A histidine on an exposed loop, offering both its ring and its backbone to a partner, marks the centre of this site on dihydroneopterin aldolase from Bradyrhizobium canariense. The binder is a helical miniprotein of 67 residues. All structures and outcomes described here are predictions of a model, and none comes from experiment.

Target: MVCLKPDSSRLVIFVRELDLPAHVGLYDHEHGHTQPLIFDVEVTLNGAGDEGISSTVDYDKIVRIVQDVLAKGHHLLLETIAKRVCAELFEDHRVKQINVRITKPSALKLARSAGIVWSESR

Starting binder: NPPPPLSAGERAALRAEIARFIEENLSGSDRENYQEQLDDSDDLPPELRGRRLRALMKVAQLAAAAQ

Folding the sequences together gives this model.
Amino acid sequence: MVCLKPDSSRLVIFVRELDLPAHVGLYDHEHGHTQPLIFDVEVTLNGAGDEGISSTVDYDKIVRIVQDVLAKGHHLLLETIAKRVCAELFEDHRVKQINVRITKPSALKLARSAGIVWSESR
Amino acid sequence: NPPPPLSAGERAALRAEIARFIEENLSGSDRENYQEQLDDSDDLPPELRGRRLRALMKVAQLAAAAQ
Repeated sequence: MVCLKPDSSRLVIFVRELDLPAHVGLYDHEHGHTQPLIFDVEVTLNGAGDEGISSTVDYDKIVRIVQDVLAKGHHLLLETIAKRVCAELFEDHRVKQINVRITKPSALKLARSAGIVWSESR
Repeated sequence: NPPPPLSAGERAALRAEIARFIEENLSGSDRENYQEQLDDSDDLPPELRGRRLRALMKVAQLAAAAQ
């Protein structure tokens, strides 16, 4: 006898290369002005059955959440931004996993960029 | 020239000074933002914590000056 779940599909909603000005960084030369941060965000919804086109396509909401987090003020660490973005996205009970990449394009002289990837599941 | 490392007593004093500054000079989302980052600093190794505390005081002061 096979135990079937009614719906085994999942939905990943994403935003790539979101370029936003941010007050971020630990070093003195980073204080008092913005620098660009590049966000790549993936949100996985399980059991997202629902209606219409969308199961409520929410990439506008992803962008607004990132903007709202950045608007809180200066963040000394990229990890703090990522954790706050995840906390806001998890307010939607359908969200099961989040992957956030944050890139500082000008962080290093000898590299094109540097940054973090932060992943959370529940 | 990097500033000299802070002693354990100096880190504790600076943390208290930052907490007092935030409470007395910031409000709303600014207060919440910098207080949370202050609390997060408690999990760092001592050398990193000292650097975080110095930077946090500077950005909190900039936020207060901007209101």

The binder's second helix hydrogen-bonds to the target's backbone: Asn33 at Lys72 and His74, Tyr34 at His74, and Gln37 at His74 and Leu76. Its third helix covers the target's Leu26, His31, Leu76 and Leu77. Salt bridges join binder Glu36 to target Arg84, and binder Lys58 to target Asp28. All substitutions are in the binder, and each mutant is built from and compared with the reference, the best design up to that point.

## Mutant 1

A16E+N25R+D30N is predicted to be neutral, and the reference stands. Positions 16 and 25, on the first helix, make no lasting contact with the target, and residue 30 only grazes target Lys72 as either aspartate or asparagine.

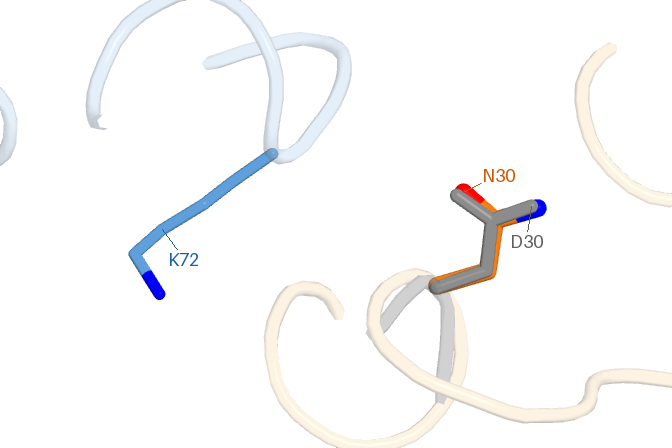
D30N beside target Lys72, with the old side chain in gray, the new in orange and the target's residues in blue. Throughout, dashed lines are the polar contacts of just the one model drawn; the text goes by what most predictions agree on, which may be fewer bonds.

## Mutant 2

Y34F+Q37P+V59A is predicted to be strongly deleterious. Phe34 and Pro37 cannot donate their predecessors' hydrogen bonds to the target backbone, and in a shifted pose both rest on target Leu76. Ala59 scarcely reaches the surface that valine covered. Proline may also distort the helix, so several causes are plausible.

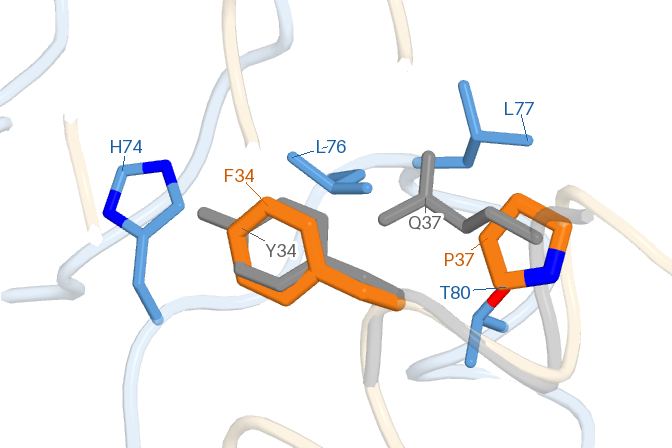
Q37P and Y34F with target His74, Leu76, Leu77 and Thr80, the old binder overlaid on the new pose.

## Mutant 3

Y34S+E36W+L56T is far less likely to bind, by the model, which finds no reliable placement for it. Serine is probably too short to reach target His74 as tyrosine does, tryptophan cannot form the salt bridge to target Arg84, and threonine offers target Leu76 less nonpolar surface than leucine.

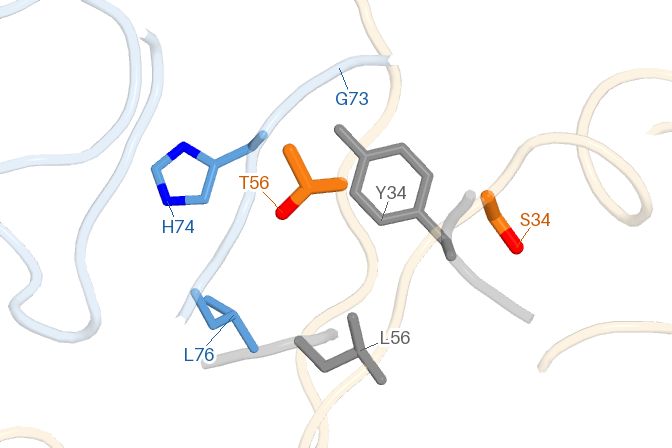
Y34S and L56T in the reference pose, with target Gly73, His74 and Leu76.

## Mutant 4

N33R+D40E is predicted to destabilize the complex severely, leaving the pose uncertain. Binder Asp40 only skims target Thr80, so suspicion falls on position 33, where a long cation would replace a compact hydrogen-bonding group between the target's positively charged Lys72 and Arg84.

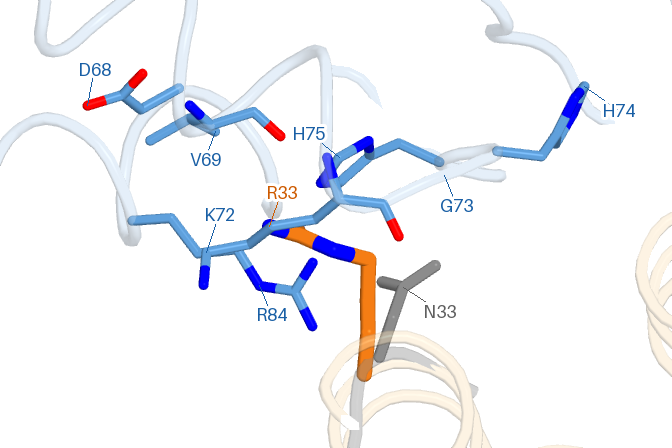
N33R in the reference pose, with target Lys72, Gly73, His74, His75 and Arg84.

## Mutant 5

E36N+R51K+V59I is predicted to be highly damaging, conservative as it looks. Asn36 gives up the charge that pairs with target Arg84, and Ile59 may crowd the target's His31, His74 and Leu76. Position 51 had little contact to lose. With no dependable pose, the cause stays open.

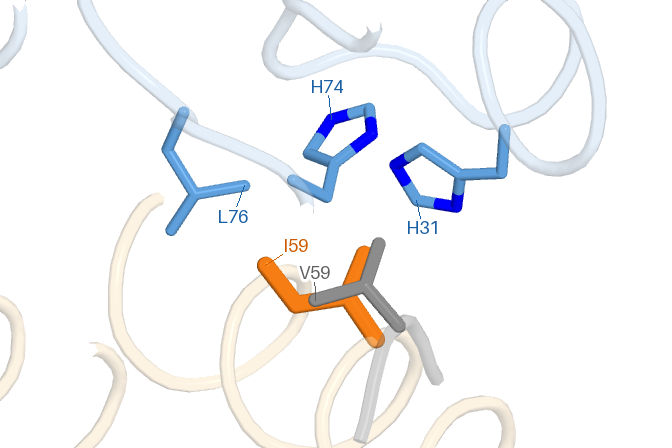
V59I with target His31, His74 and Leu76.

## Mutant 6

With Q37S+K58Y, binding becomes much less likely by the model, and no convincing complex forms. Serine probably cannot span the distance to the backbone of target His74 and Leu76, while tyrosine forfeits the salt bridge to target Asp28.

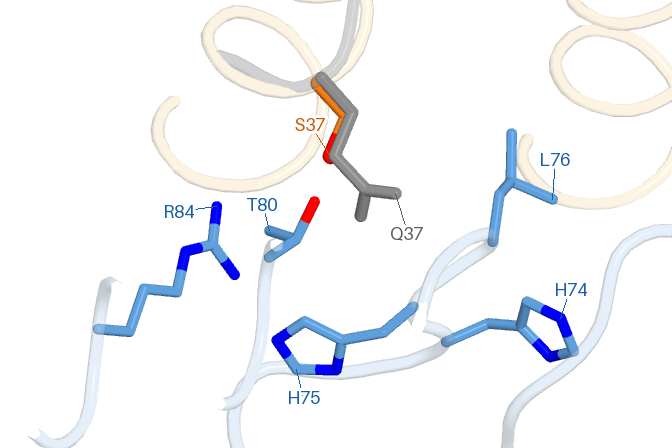
Q37S in the reference pose, with target His74, His75 and Leu76.

## Mutant 7

Y34H alone is predicted to be strongly deleterious, with no settled pose. Tyr34 lies against target His74 and hydrogen-bonds to its backbone. Histidine is also aromatic and polar, but shorter, which suggests that the position needs tyrosine's particular reach and geometry.

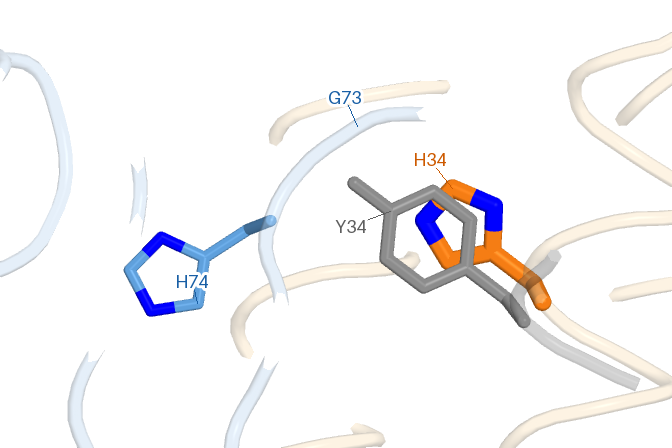
Y34H with target Gly73 and His74.

## Mutant 8

L56Y+K58T is predicted to destabilize the complex greatly, and the binder cannot be placed with confidence. Tyrosine may be too bulky where Leu56 meets target Leu76. Threonine has neither lysine's charge for target Asp28 nor its length for lying along target His31.

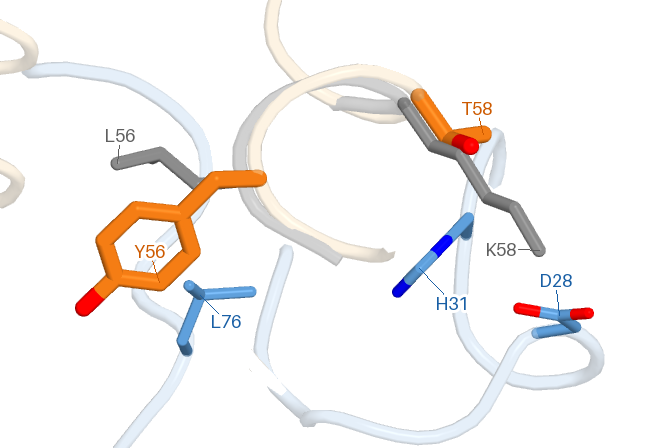
L56Y and K58T in the reference pose, with target Asp28, His31 and Leu76.

## Mutant 9

The model rates Q37N+V59D+L62F as far less likely to bind and gives it no clear pose. Asp59 would bury a charge against target Leu76, a likely penalty. Asn37 also shortens a hydrogen-bonding side chain, and Phe62 adds bulk at target His31.

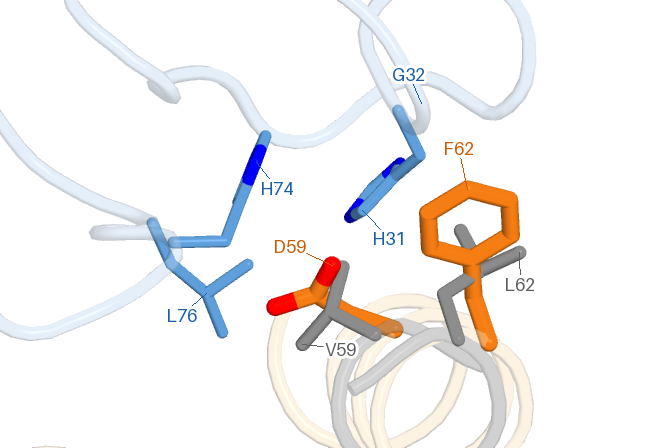
V59D and L62F with target His31, Gly32, His74 and Leu76.

## Mutant 10

N33Y+L62H is predicted to be very damaging, and its placement is unreliable. Tyrosine may be too large for the niche that Asn33 occupies by target Lys72 and His74, while His62 makes the contact with target His31 more polar. Either could be responsible.

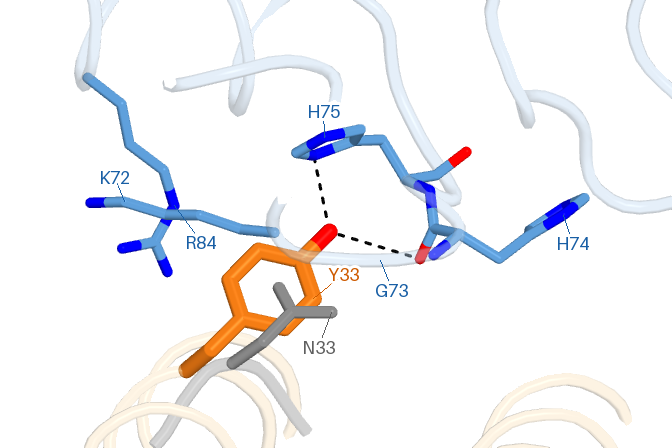
N33Y with target Lys72, Gly73, His74, His75 and Arg84.

## Mutant 11

R51Q+L62I is predicted to stabilize the complex and becomes the reference. On the third helix, Gln51 settles against target Leu26, which arginine only brushed. Ile62 keeps the contact with target His31 and extends it to Gly32. Closer packing is a plausible explanation, though the gain cannot be assigned to either substitution alone.

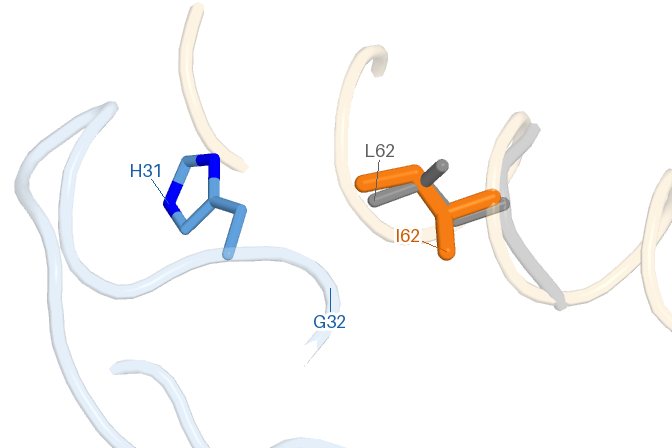
L62I with target His31 and Gly32.

## Mutant 12

I62Q is predicted to be highly deleterious. Glutamine makes only glancing contact with target His31 and Gly32, and binder Lys58 also stops packing against His31. This single substitution suggests that a nonpolar side chain at 62 supports this whole edge of the interface.

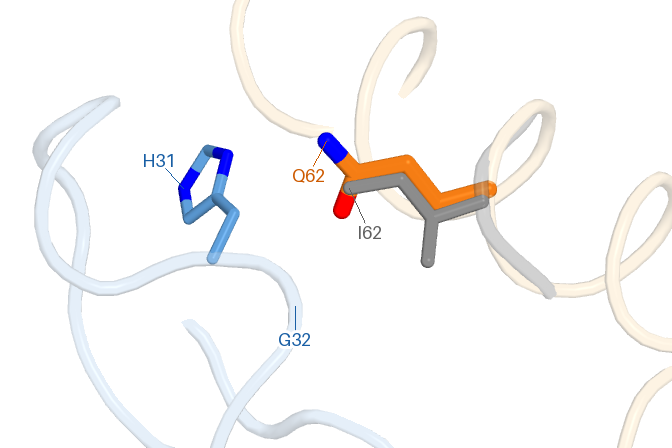
I62Q with target His31 and Gly32.

## Mutant 13

N33H is predicted to be advantageous and is carried forward. Histidine retains the hydrogen bond to the backbone of target His74 and, while still touching Lys72, spreads onto Gly73 and His75. The bonds to the target's Lys72 backbone and Arg84 are absent in this model. Farther off, binder Gln51 moves from target Leu26 to Tyr27, and binder Arg52 from target Leu76 and Leu77 to Leu26. A small, flat ring apparently fits the loop well, whereas the larger arginine and tyrosine appeared in mutants that fared poorly.

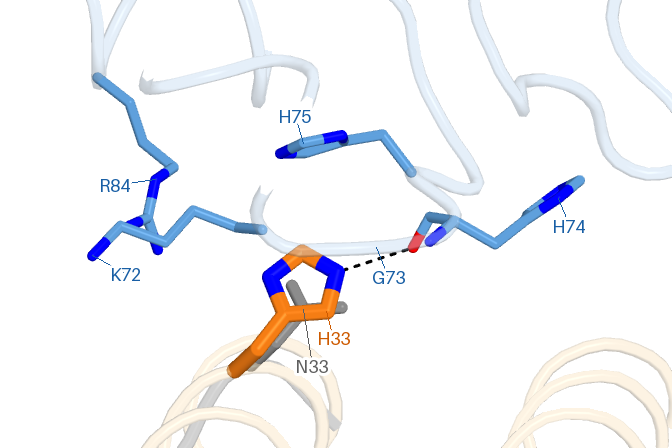
N33H with target Lys72, Gly73, His74, His75 and Arg84.

## Mutant 14

Q51W+K58H is less likely to bind, by the model. Trp51 covers target Leu26 and Tyr27 and hydrogen-bonds to the Leu26 backbone, His58 hydrogen-bonds to target His31, and binder Arg52 returns to target Leu76 and Leu77. The salt bridge to target Asp28 disappears, however, and may be worth more than these additions.

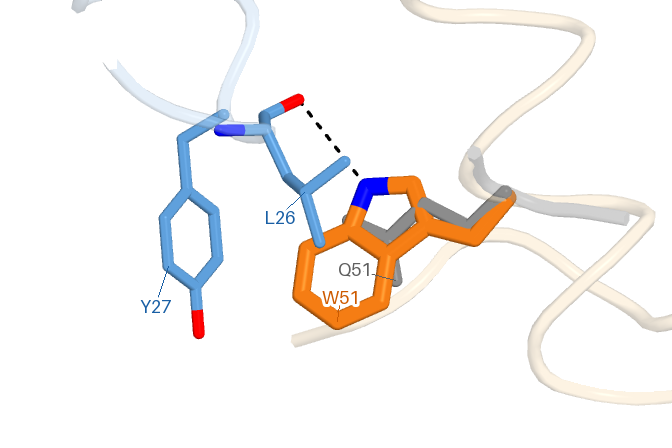
Q51W with target Leu26 and Tyr27.

## Mutant 15

E36D+L44F+V59S is predicted to be strongly damaging. Asp36 preserves the salt bridge to target Arg84, and Phe44, in a binder loop, gains contact with target Leu77. Ser59 still touches target His74 but trades packing on His31 for a hydrogen bond, and binder Gln51 leaves target Tyr27. The loss of valine's nonpolar bulk is a likely cause, though it is not isolated.

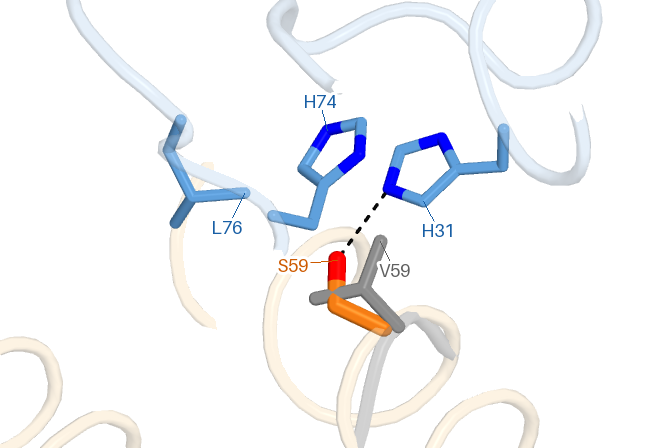
V59S with target His31, His74 and Leu76.

## Mutant 16

Y34T+A55T+V59Y is predicted to destabilize the complex sharply, and no trustworthy pose emerges. Thr34 removes the ring that meets target His74. Thr55 and Tyr59 enlarge side chains already in contact with target Leu26 and His31, respectively, and may hold the third helix away.

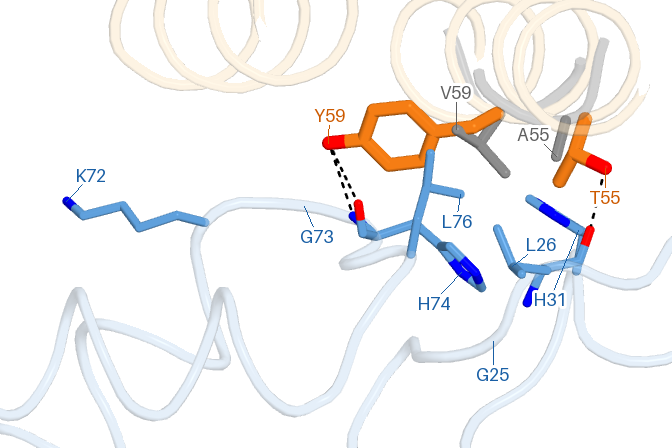
V59Y and A55T with target Leu26, His31, His74 and Leu76.

## Mutant 17

E36L+L44R+R52Y is predicted to be beneficial and takes over as the reference. Tyr52 lies on target Leu76 and Leu77, whereas arginine lay on Leu26. Arg44 packs against target Leu77, which leucine hardly reached, and binder Val59 regains target Leu76. Covering this leucine pair seems to outweigh the loss of both the salt bridge from position 36 to target Arg84 and the contact of binder Gln51 with target Tyr27. That salt bridge is therefore dispensable here, and is a doubtful explanation for mutants 3 and 5.

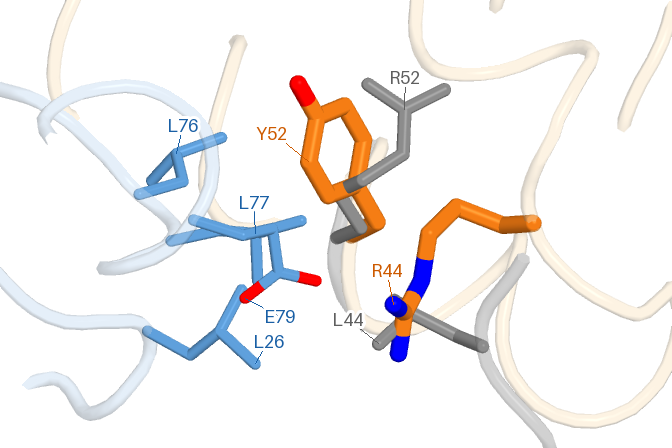
R52Y and L44R with target Leu26, Leu76, Leu77 and Glu79.

## Mutant 18

Y34F+Y52R is far less likely to bind, by the model, and lacks a credible pose. Arg52 withdraws the ring from target Leu76 and Leu77, but earlier references accommodated arginine there. That points toward Phe34, which lacks the hydroxyl for bonding to the backbone of target His74.

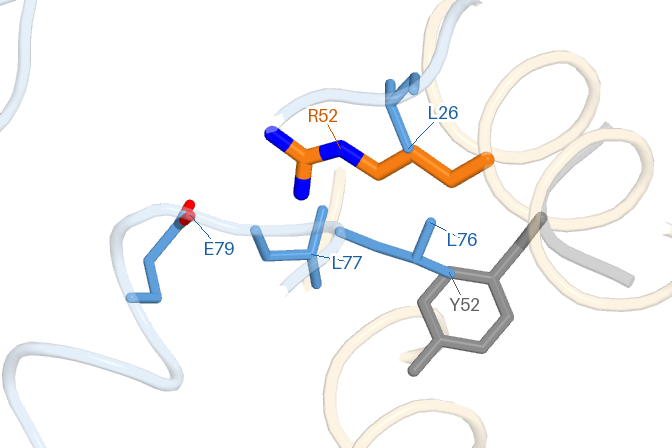
Y52R with target Leu26, Leu76, Leu77 and Glu79.

## Mutant 19

Q37R+Y52K+L56N is predicted to be severely deleterious, with the pose unresolved. Arginine probably cannot reproduce glutamine's hydrogen bonds to the target backbone, and Lys52 and Asn56 bring polar groups to the target's nonpolar Leu76.

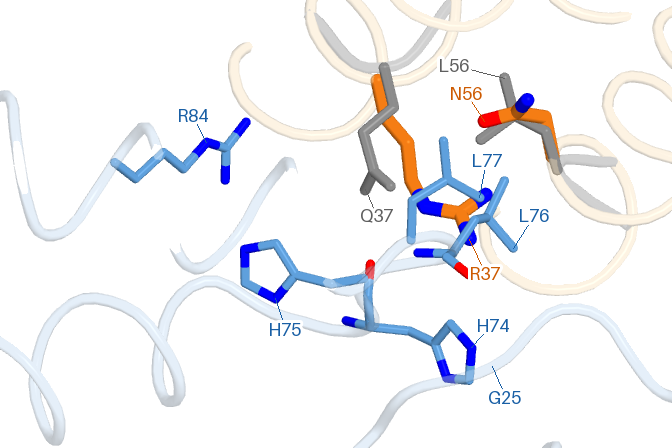
Q37R and L56N in the reference pose, with target His74, His75, Leu76 and Leu77.

## What the target asks of a binder

The best design is mutant 17, which carries N33H+E36L+L44R+R51Q+R52Y+L62I relative to the start. By the model it is far more likely to bind than the starting design, and its interface is predicted with confidence. In this complex binder His33 also hydrogen-bonds to target Arg84.

Final binder: NPPPPLSAGERAALRAEIARFIEENLSGSDREHYQLQLDDSDDRPPELRGQYLRALMKVAQIAAAAQ

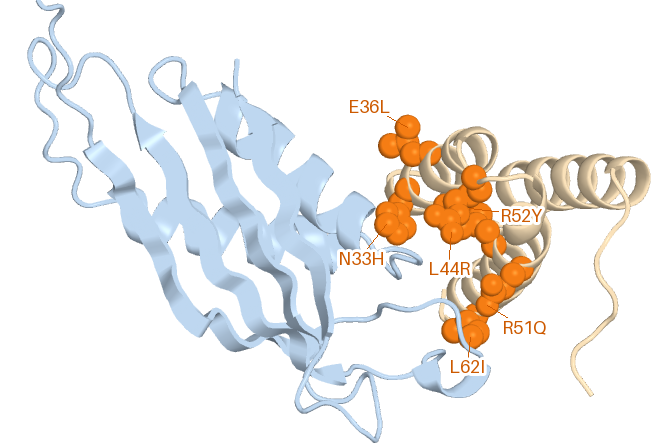
The final complex, with the target in pale blue, the binder in pale orange and the side chains that differ from the start as orange spheres.

The predictions favor a binder that hydrogen-bonds to the target backbone at His74 and Leu76, using histidine at 33, tyrosine at 34 and glutamine at 37. Around this polar core they favor closely fitted packing: Tyr52, Leu56 and Arg44 over the target's Leu76 and Leu77, a small Ala55 at target Leu26, Val59 among target His31, His74 and Leu76, and Ile62 on target His31 and Gly32. Binder Lys58 supplies a charge for target Asp28, while position 36 can do without one.

The predictions disfavor replacing Tyr34 and putting a polar side chain at 62, each supported by a single substitution. On the weaker evidence of combined substitutions, they also disfavor long or bulky residues at 33, replacement of Gln37 or Lys58, and changes of size or polarity at 56 and 59.